User: How does this nanobody sit on its target, a MerR HTH family regulatory protein from Actinomycetes?

Target sequence, possibly a single domain: MKQRTRGRTVPTELAALAAGVSAATIRKWASRGRLTRYGSRNKAEYSLDELREILRENAARIAV

Starting nanobody: EVQLVESGGGVVQPGGSLRLSCAASGFTFSNWLMFWYRQAAGIERELIASINTDGITNAVKSVKGRFTISRDNSENTMYLQMNSLRAEDTGLYYCAKPKVGGINLAALDDPDGLYWGQGTLVTVSS

The two are predicted to dock like this:
């Protein structure tokens, strides 16, 4: 069983800022299971490692 | 060769406005996510705003509603309109471009993964 490494996490707004997407997109990725939601009810955070993987997948699809 | 040249900094009173420019060359500007950072004396550079290839913008809470990032792809220039300036906005402002397209969050944890301009100084003092 492969364990997801939590690693560094960031709030929704910082994830959106660094990835160049809307906050709604970050929340959509989380609701669809592409991102693991960490933190408390009012302070959602997301793994940078998972975000990098999504961005890598998106870039590969665009480049093809 | 990638070059980023910031301009538009100066001395203003609190409540004032400035418009910063980042002139880009050496790459296809319209294809790249671009960033603004600032650095106050004695602290690390802070990512404050981004604009992607589709014009989607983001900004940190401390400047949201006061600063507007924009781009003009025909002039290869990114802008930061700064309104309602406060003393805590004083610092050196940099634009930055990722070195690698699509797949990195270098903006958060890898300053060597970005190209940087030289910075433009903004001083907000009464």

Model: All structures and binding outcomes here come from evaluating computer-modelled interfaces, not from measurement. Numbering is sequential along each chain, with no antibody scheme.

The binder's Leu33 and Phe35 in CDR1 and Leu47 in the framework lie against target Leu17, Ala18 and Gly20, where a helix runs into a loop. Its CDR2 residues Ser50, Asn52 and Asn58 hydrogen-bond to the target backbone there. In CDR3, Leu105 and Leu108 cover a largely nonpolar helical surface, Ile103 meets target Arg56, and Asp109 pairs with target Arg52. Each variant is made from, and compared with, the best design so far, called the baseline.

User: Binder Asn104 in CDR3 only grazes target Leu55. Is N104Q expected to increase affinity?

Model: Yes, a large increase is expected, and this variant becomes the baseline. Gln104 hydrogen-bonds to the backbone of target Ala19 and rests against Ala19 and Leu55. The extra methylene probably brings the amide within reach.

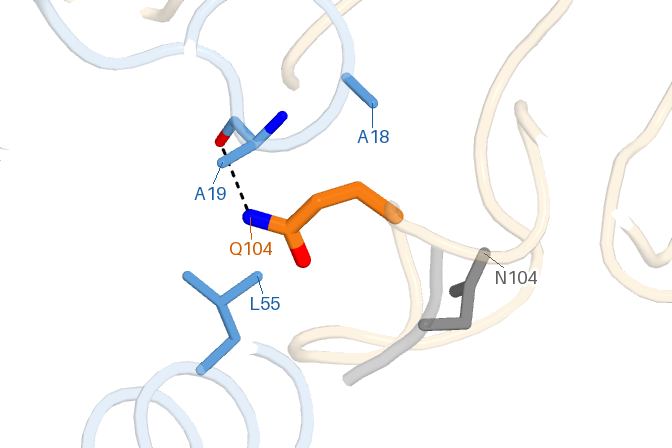
N104Q, with the old side chain gray, the new one orange, and target Ala18, Ala19 and Leu55 blue. Each close-up shows one of several predicted models, with close polar atoms joined by dashes; the description keeps to bonds found in a majority of the models.

User: Does Q104G, removing the side chain that meets target Ala19 and Leu55, give the target a stronger partner?

Model: No, a weaker one is predicted. Gly104 only brushes target Ala18, and the lost hydrogen bond and packing likely explain the drop.

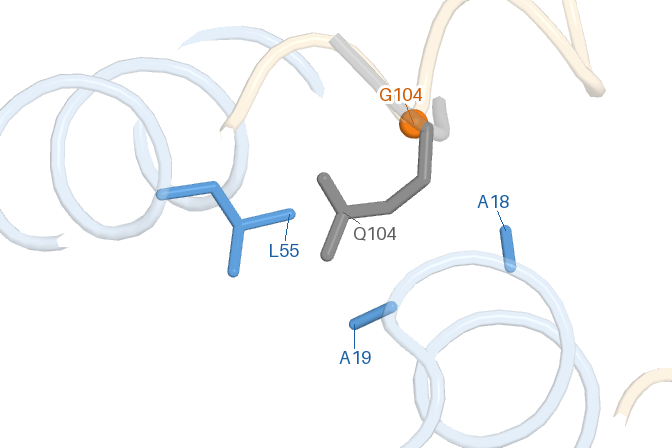
Q104G beside target Ala18, Ala19 and Leu55.

User: Binder Leu108 contacts target Leu14, Ala18 and Leu48. Does the L108V variant have improved binding over the baseline?

Model: No, predicted binding declines. Val108 keeps target Leu14 and Leu48 but loses Ala18, suggesting that it is too short to span the patch.

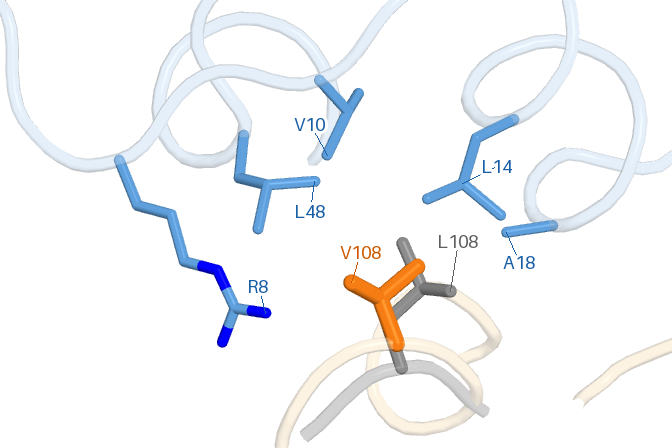
L108V with target Arg8, Val10, Leu14, Ala18 and Leu48.

User: Is Q104V expected to increase affinity, replacing the amide bonded to target Ala19?

Model: No; a large decrease is expected. Val104 touches target Ala18, Ala19 and Leu55, but its side chain cannot hydrogen-bond, and binder Leu105 loses contact with target Ala19 and Leu55. Valine may both remove an anchor and disturb its neighbor.

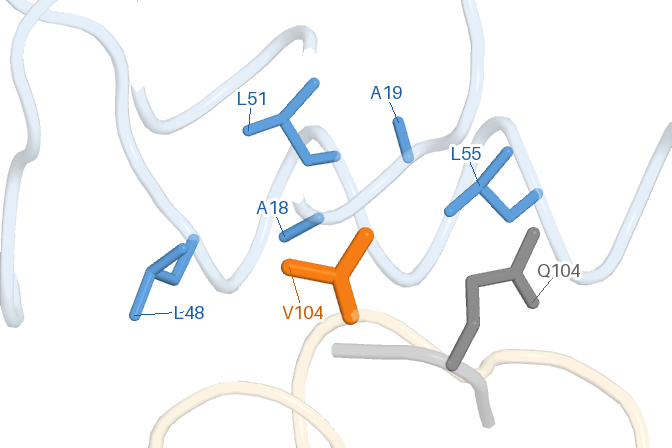
Q104V, with the old binder laid onto the new pose, near target Ala18, Ala19 and Leu55.

User: Binder Asp109 forms a salt bridge with target Arg52. Does D109N make a stronger partner?

Model: No, a far weaker one is predicted. The variant has no reliable modelled pose, so its contacts are unknown. Asparagine is similar in size but neutral, which suggests that the charge matters.

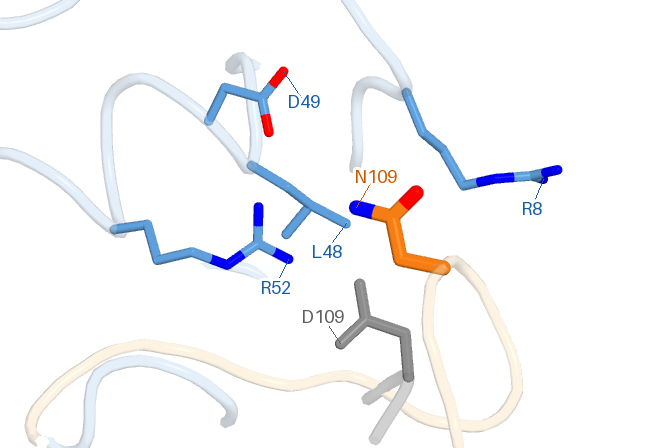
D109N with target Arg8, Leu48, Asp49 and Arg52.

User: Binder Ser50 touches target Leu17 and hydrogen-bonds to its backbone. Does S50M improve binding?

Model: No, computed binding declines sharply, and the binder's placement is uncertain. Methionine lacks the hydroxyl and may be too long for this close approach to the backbone.

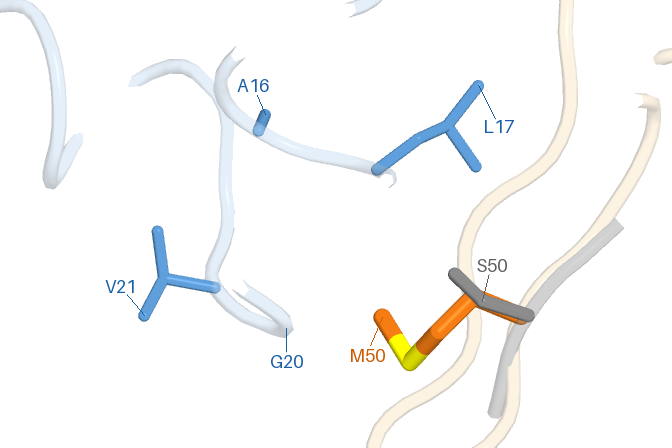
S50M with target Ala16, Leu17, Gly20 and Val21.

User: Binder Leu105 sits among target Ala18, Ala19, Leu51, Arg52 and Leu55. Is L105I expected to increase affinity?

Model: Yes, an increase is expected, so L105I joins N104Q in the baseline. Ile105 keeps those contacts and adds target Leu48. Branching nearer the backbone seems to fit this surface between helices better.

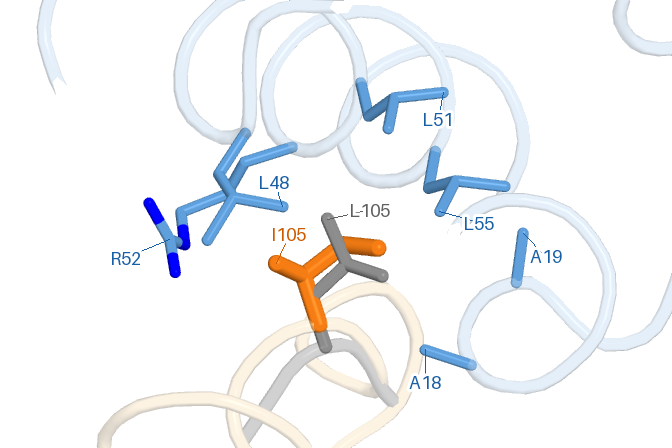
L105I among target Ala18, Ala19, Leu48, Leu51, Arg52 and Leu55.

User: With binder Ile105 spanning those helices, does I105Y give the target a stronger partner?

Model: No, a much weaker one is predicted. Tyr105 retains only target Arg52 and Leu55, and binder Gln104 loses its hydrogen bond. The ring probably cannot fit where isoleucine does, and a new salt bridge from binder Asp109 to target Arg8 does not compensate.

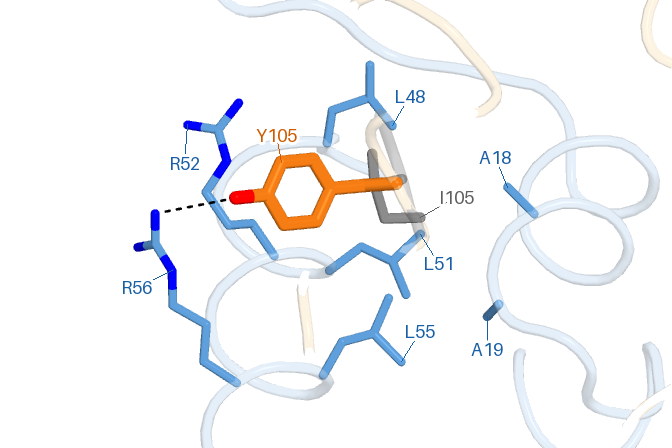
I105Y with target Ala18, Ala19, Leu48, Leu51, Arg52, Leu55 and Arg56.

User: Binder Gly102 in CDR3 skims target Arg52, Leu55, Arg56 and Ala59. Is binding improved with G102M?

Model: No, predicted binding falls steeply, with no dependable pose to inspect. There may be no room for a side chain, or the loop may need a backbone shape that glycine allows.

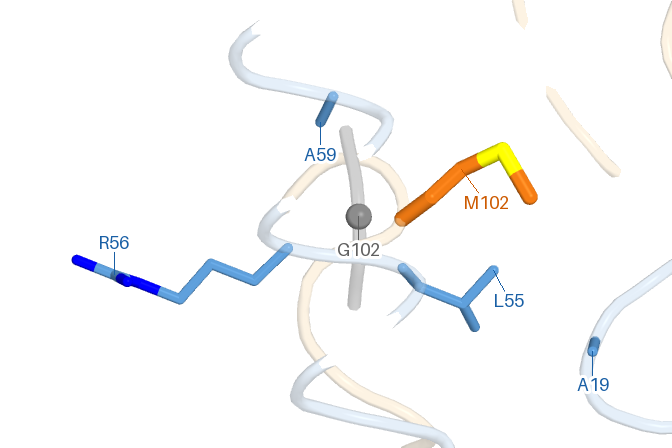
G102M with target Ala19, Leu55, Arg56 and Ala59.

User: Binder Leu108 now touches target Val10, Leu14, Ala18 and Leu48, and its backbone hydrogen-bonds to target Arg8. Is L108N expected to raise affinity?

Model: No; a large decrease is expected. Asn108 holds no lasting contact, and binder Gln104 loses target Ala19 and Leu55, although binder Ile103 gains target Leu55 and binder Asp109 pairs with target Arg8. A polar amide likely suits this hydrophobic patch poorly, letting the loop shift.

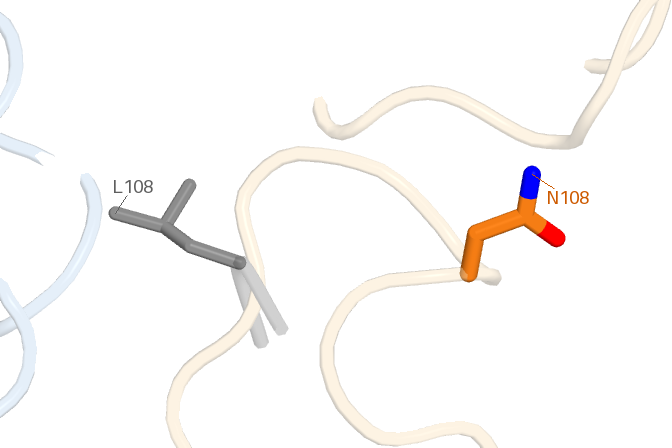
L108N, with the old binder laid onto the new pose and no target residue close enough to draw.

User: Binder Ile103 has no persistent target contact in the baseline. Does I103G make a stronger partner?

Model: Yes, a stronger one is predicted, and I103G is carried forward with N104Q and L105I. Gly103 has no persistent contact either, so contacts do not explain the gain. Glycine might let the loop settle more easily.

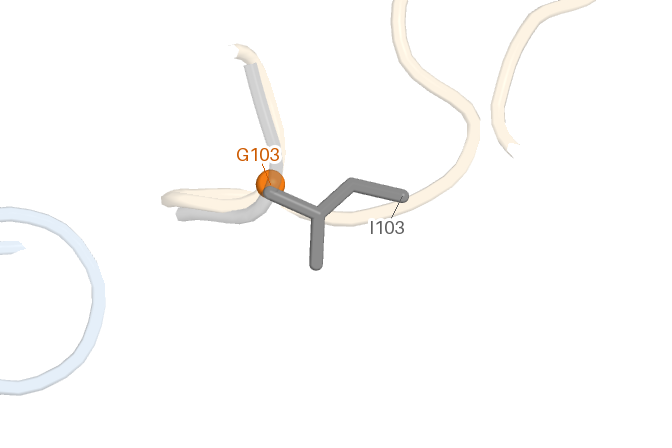
I103G, with no target residue near enough to show.

User: Binder Val100 in CDR3 also lacks a stable contact. Does the V100Y variant bind better?

Model: No, predicted binding is on a par, so the baseline keeps valine. Tyr100 does not engage the target consistently either, suggesting that this position lies outside the working interface.

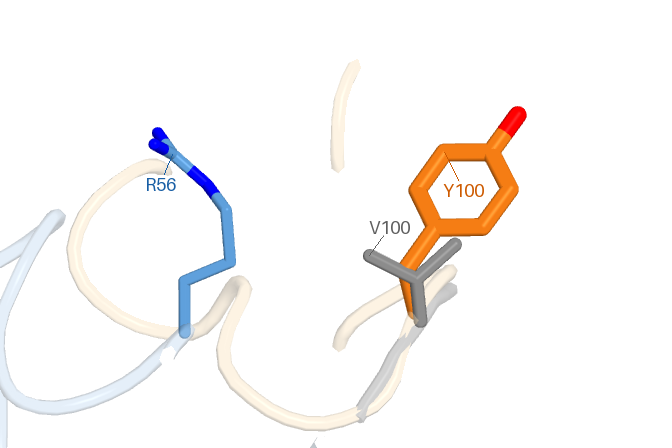
V100Y with target Arg56.

User: Binder Asp109 rests against target Leu48 while pairing with target Arg52. Is D109F expected to increase affinity?

Model: No; a decrease is expected. Phe109 contacts target Arg8, Val10 and Leu48, but the salt bridge is gone. Binder Leu47 also loses target Ala18, binder Ile105 loses target Ala19, and binder Leu108 loses its backbone hydrogen bond. As with asparagine, removing the charge seems costly, though the ring's packing may repay some of it.

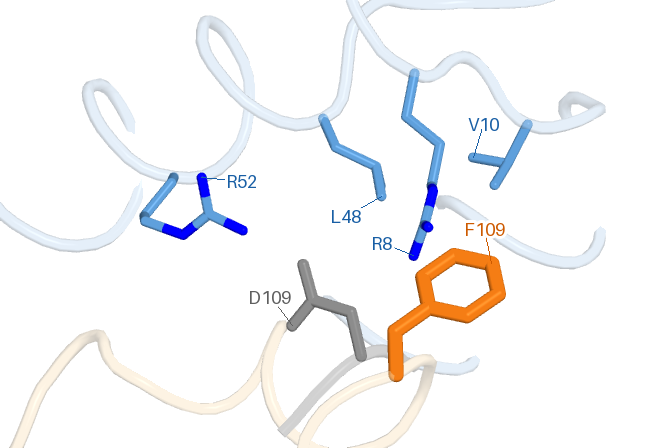
D109F with target Arg8, Val10, Leu48 and Arg52.

User: Binder Ser50 still hydrogen-bonds to target Leu17. Does S50M give a stronger partner on the current baseline?

Model: No, a weaker one is predicted. Met50 touches target Gly20 in place of Leu17. Binder Leu33 and Asn52 lose their packing against that glycine, and binder Asn58 loses its hydrogen bond to target Ala16. The longer side chain probably crowds its neighbors away.

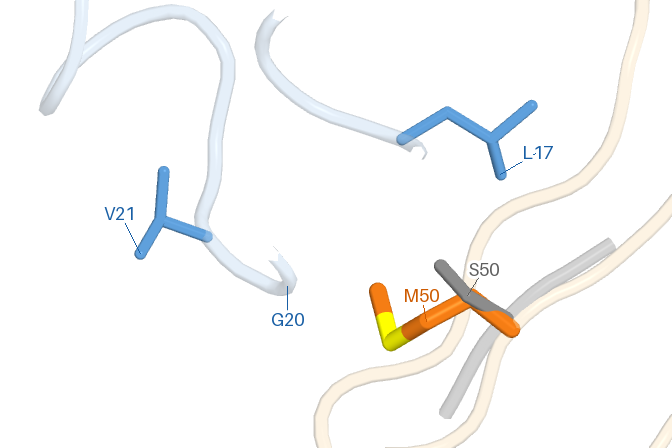
S50M with target Leu17, Gly20 and Val21.

User: Binder Phe35 leans on target Ala18. Does F35Y improve binding over the baseline?

Model: No, computed binding is about level, and phenylalanine stays. Tyr35 keeps the contact and adds a hydrogen bond to the backbone of target Ala18, but binder Ile105 loses target Ala18 and Ala19. The gain and loss may cancel.

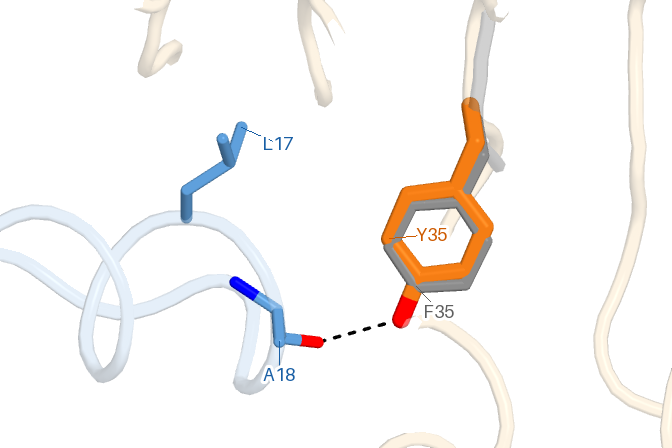
F35Y with target Leu17 and Ala18.

User: Binder Gln104 still meets target Ala19 and Leu55. Is Q104W expected to increase affinity?

Model: No; a large decrease is expected. No trustworthy pose emerges, but the bulky, rigid indole probably cannot reach the target backbone as glutamine's slender side chain does.

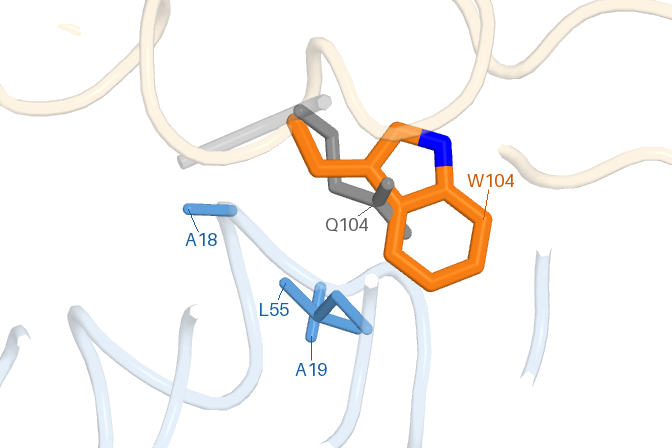
Q104W with target Ala18, Ala19 and Leu55.

User: Does Q104Y, replacing that same glutamine against target Ala19 and Leu55, make a stronger partner?

Model: No, a far weaker one is predicted. Tyr104 loses the hydrogen bond and only grazes target Ala18 and Leu55, while binder Ile105 loses target Ala18 and Ala19. As with valine, an ill-fitting side chain here appears to unsettle the next residue too.

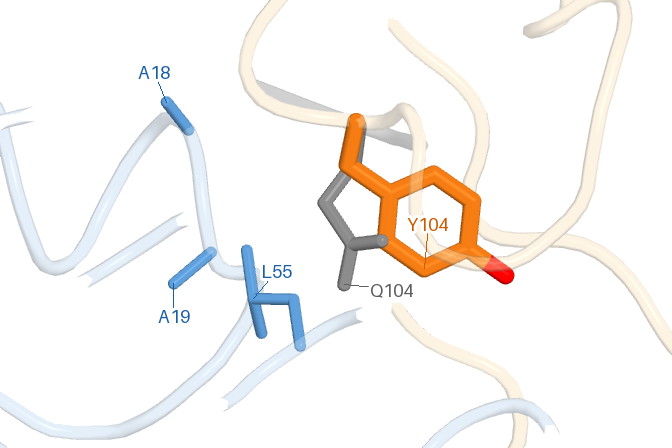
Q104Y with target Ala18, Ala19 and Leu55.

User: Which design ranks best overall?

Model: The variant carrying I103G, N104Q and L105I. Its predicted binding is far better than the starting design's, and its interface is modelled with confidence.

Its sequence: EVQLVESGGGVVQPGGSLRLSCAASGFTFSNWLMFWYRQAAGIERELIASINTDGITNAVKSVKGRFTISRDNSENTMYLQMNSLRAEDTGLYYCAKPKVGGGQIAALDDPDGLYWGQGTLVTVSS

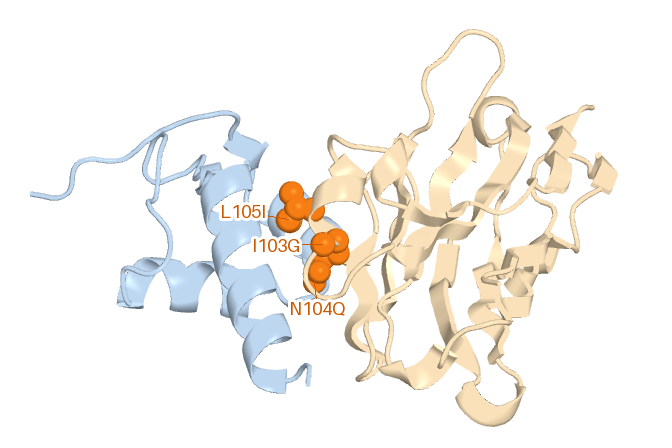
The whole final complex, with the target pale blue, the binder pale orange, and side chains that differ from the start as orange spheres.

User: What does this target want from a binder?

Model: The predictions favor a binder that hydrogen-bonds to the target backbone from Ala16 to Val21 and covers the neighboring leucine-rich surface. In CDR3, that means Gln104 to reach target Ala19, Ile105 to fit between the helices, Leu108 to span the patch around target Leu14 and Leu48, and negatively charged Asp109 facing target Arg52. Glycine is preferred at binder positions 102 and 103 over the alternatives tried, possibly for loop shape.

Elsewhere on the binder, they favor small, polar Ser50 and accept either phenylalanine or tyrosine at position 35. Its Leu33, Leu47, Asn52 and Asn58 also form part of the interface, though no variant tests them.

The predictions argue against aromatic rings at binder positions 104 and 105, shorter side chains at 104, methionine at 50 or 102, a shorter or polar residue at 108, and loss of the charge at 109. A new contact tends to bring no predicted benefit when it costs existing ones.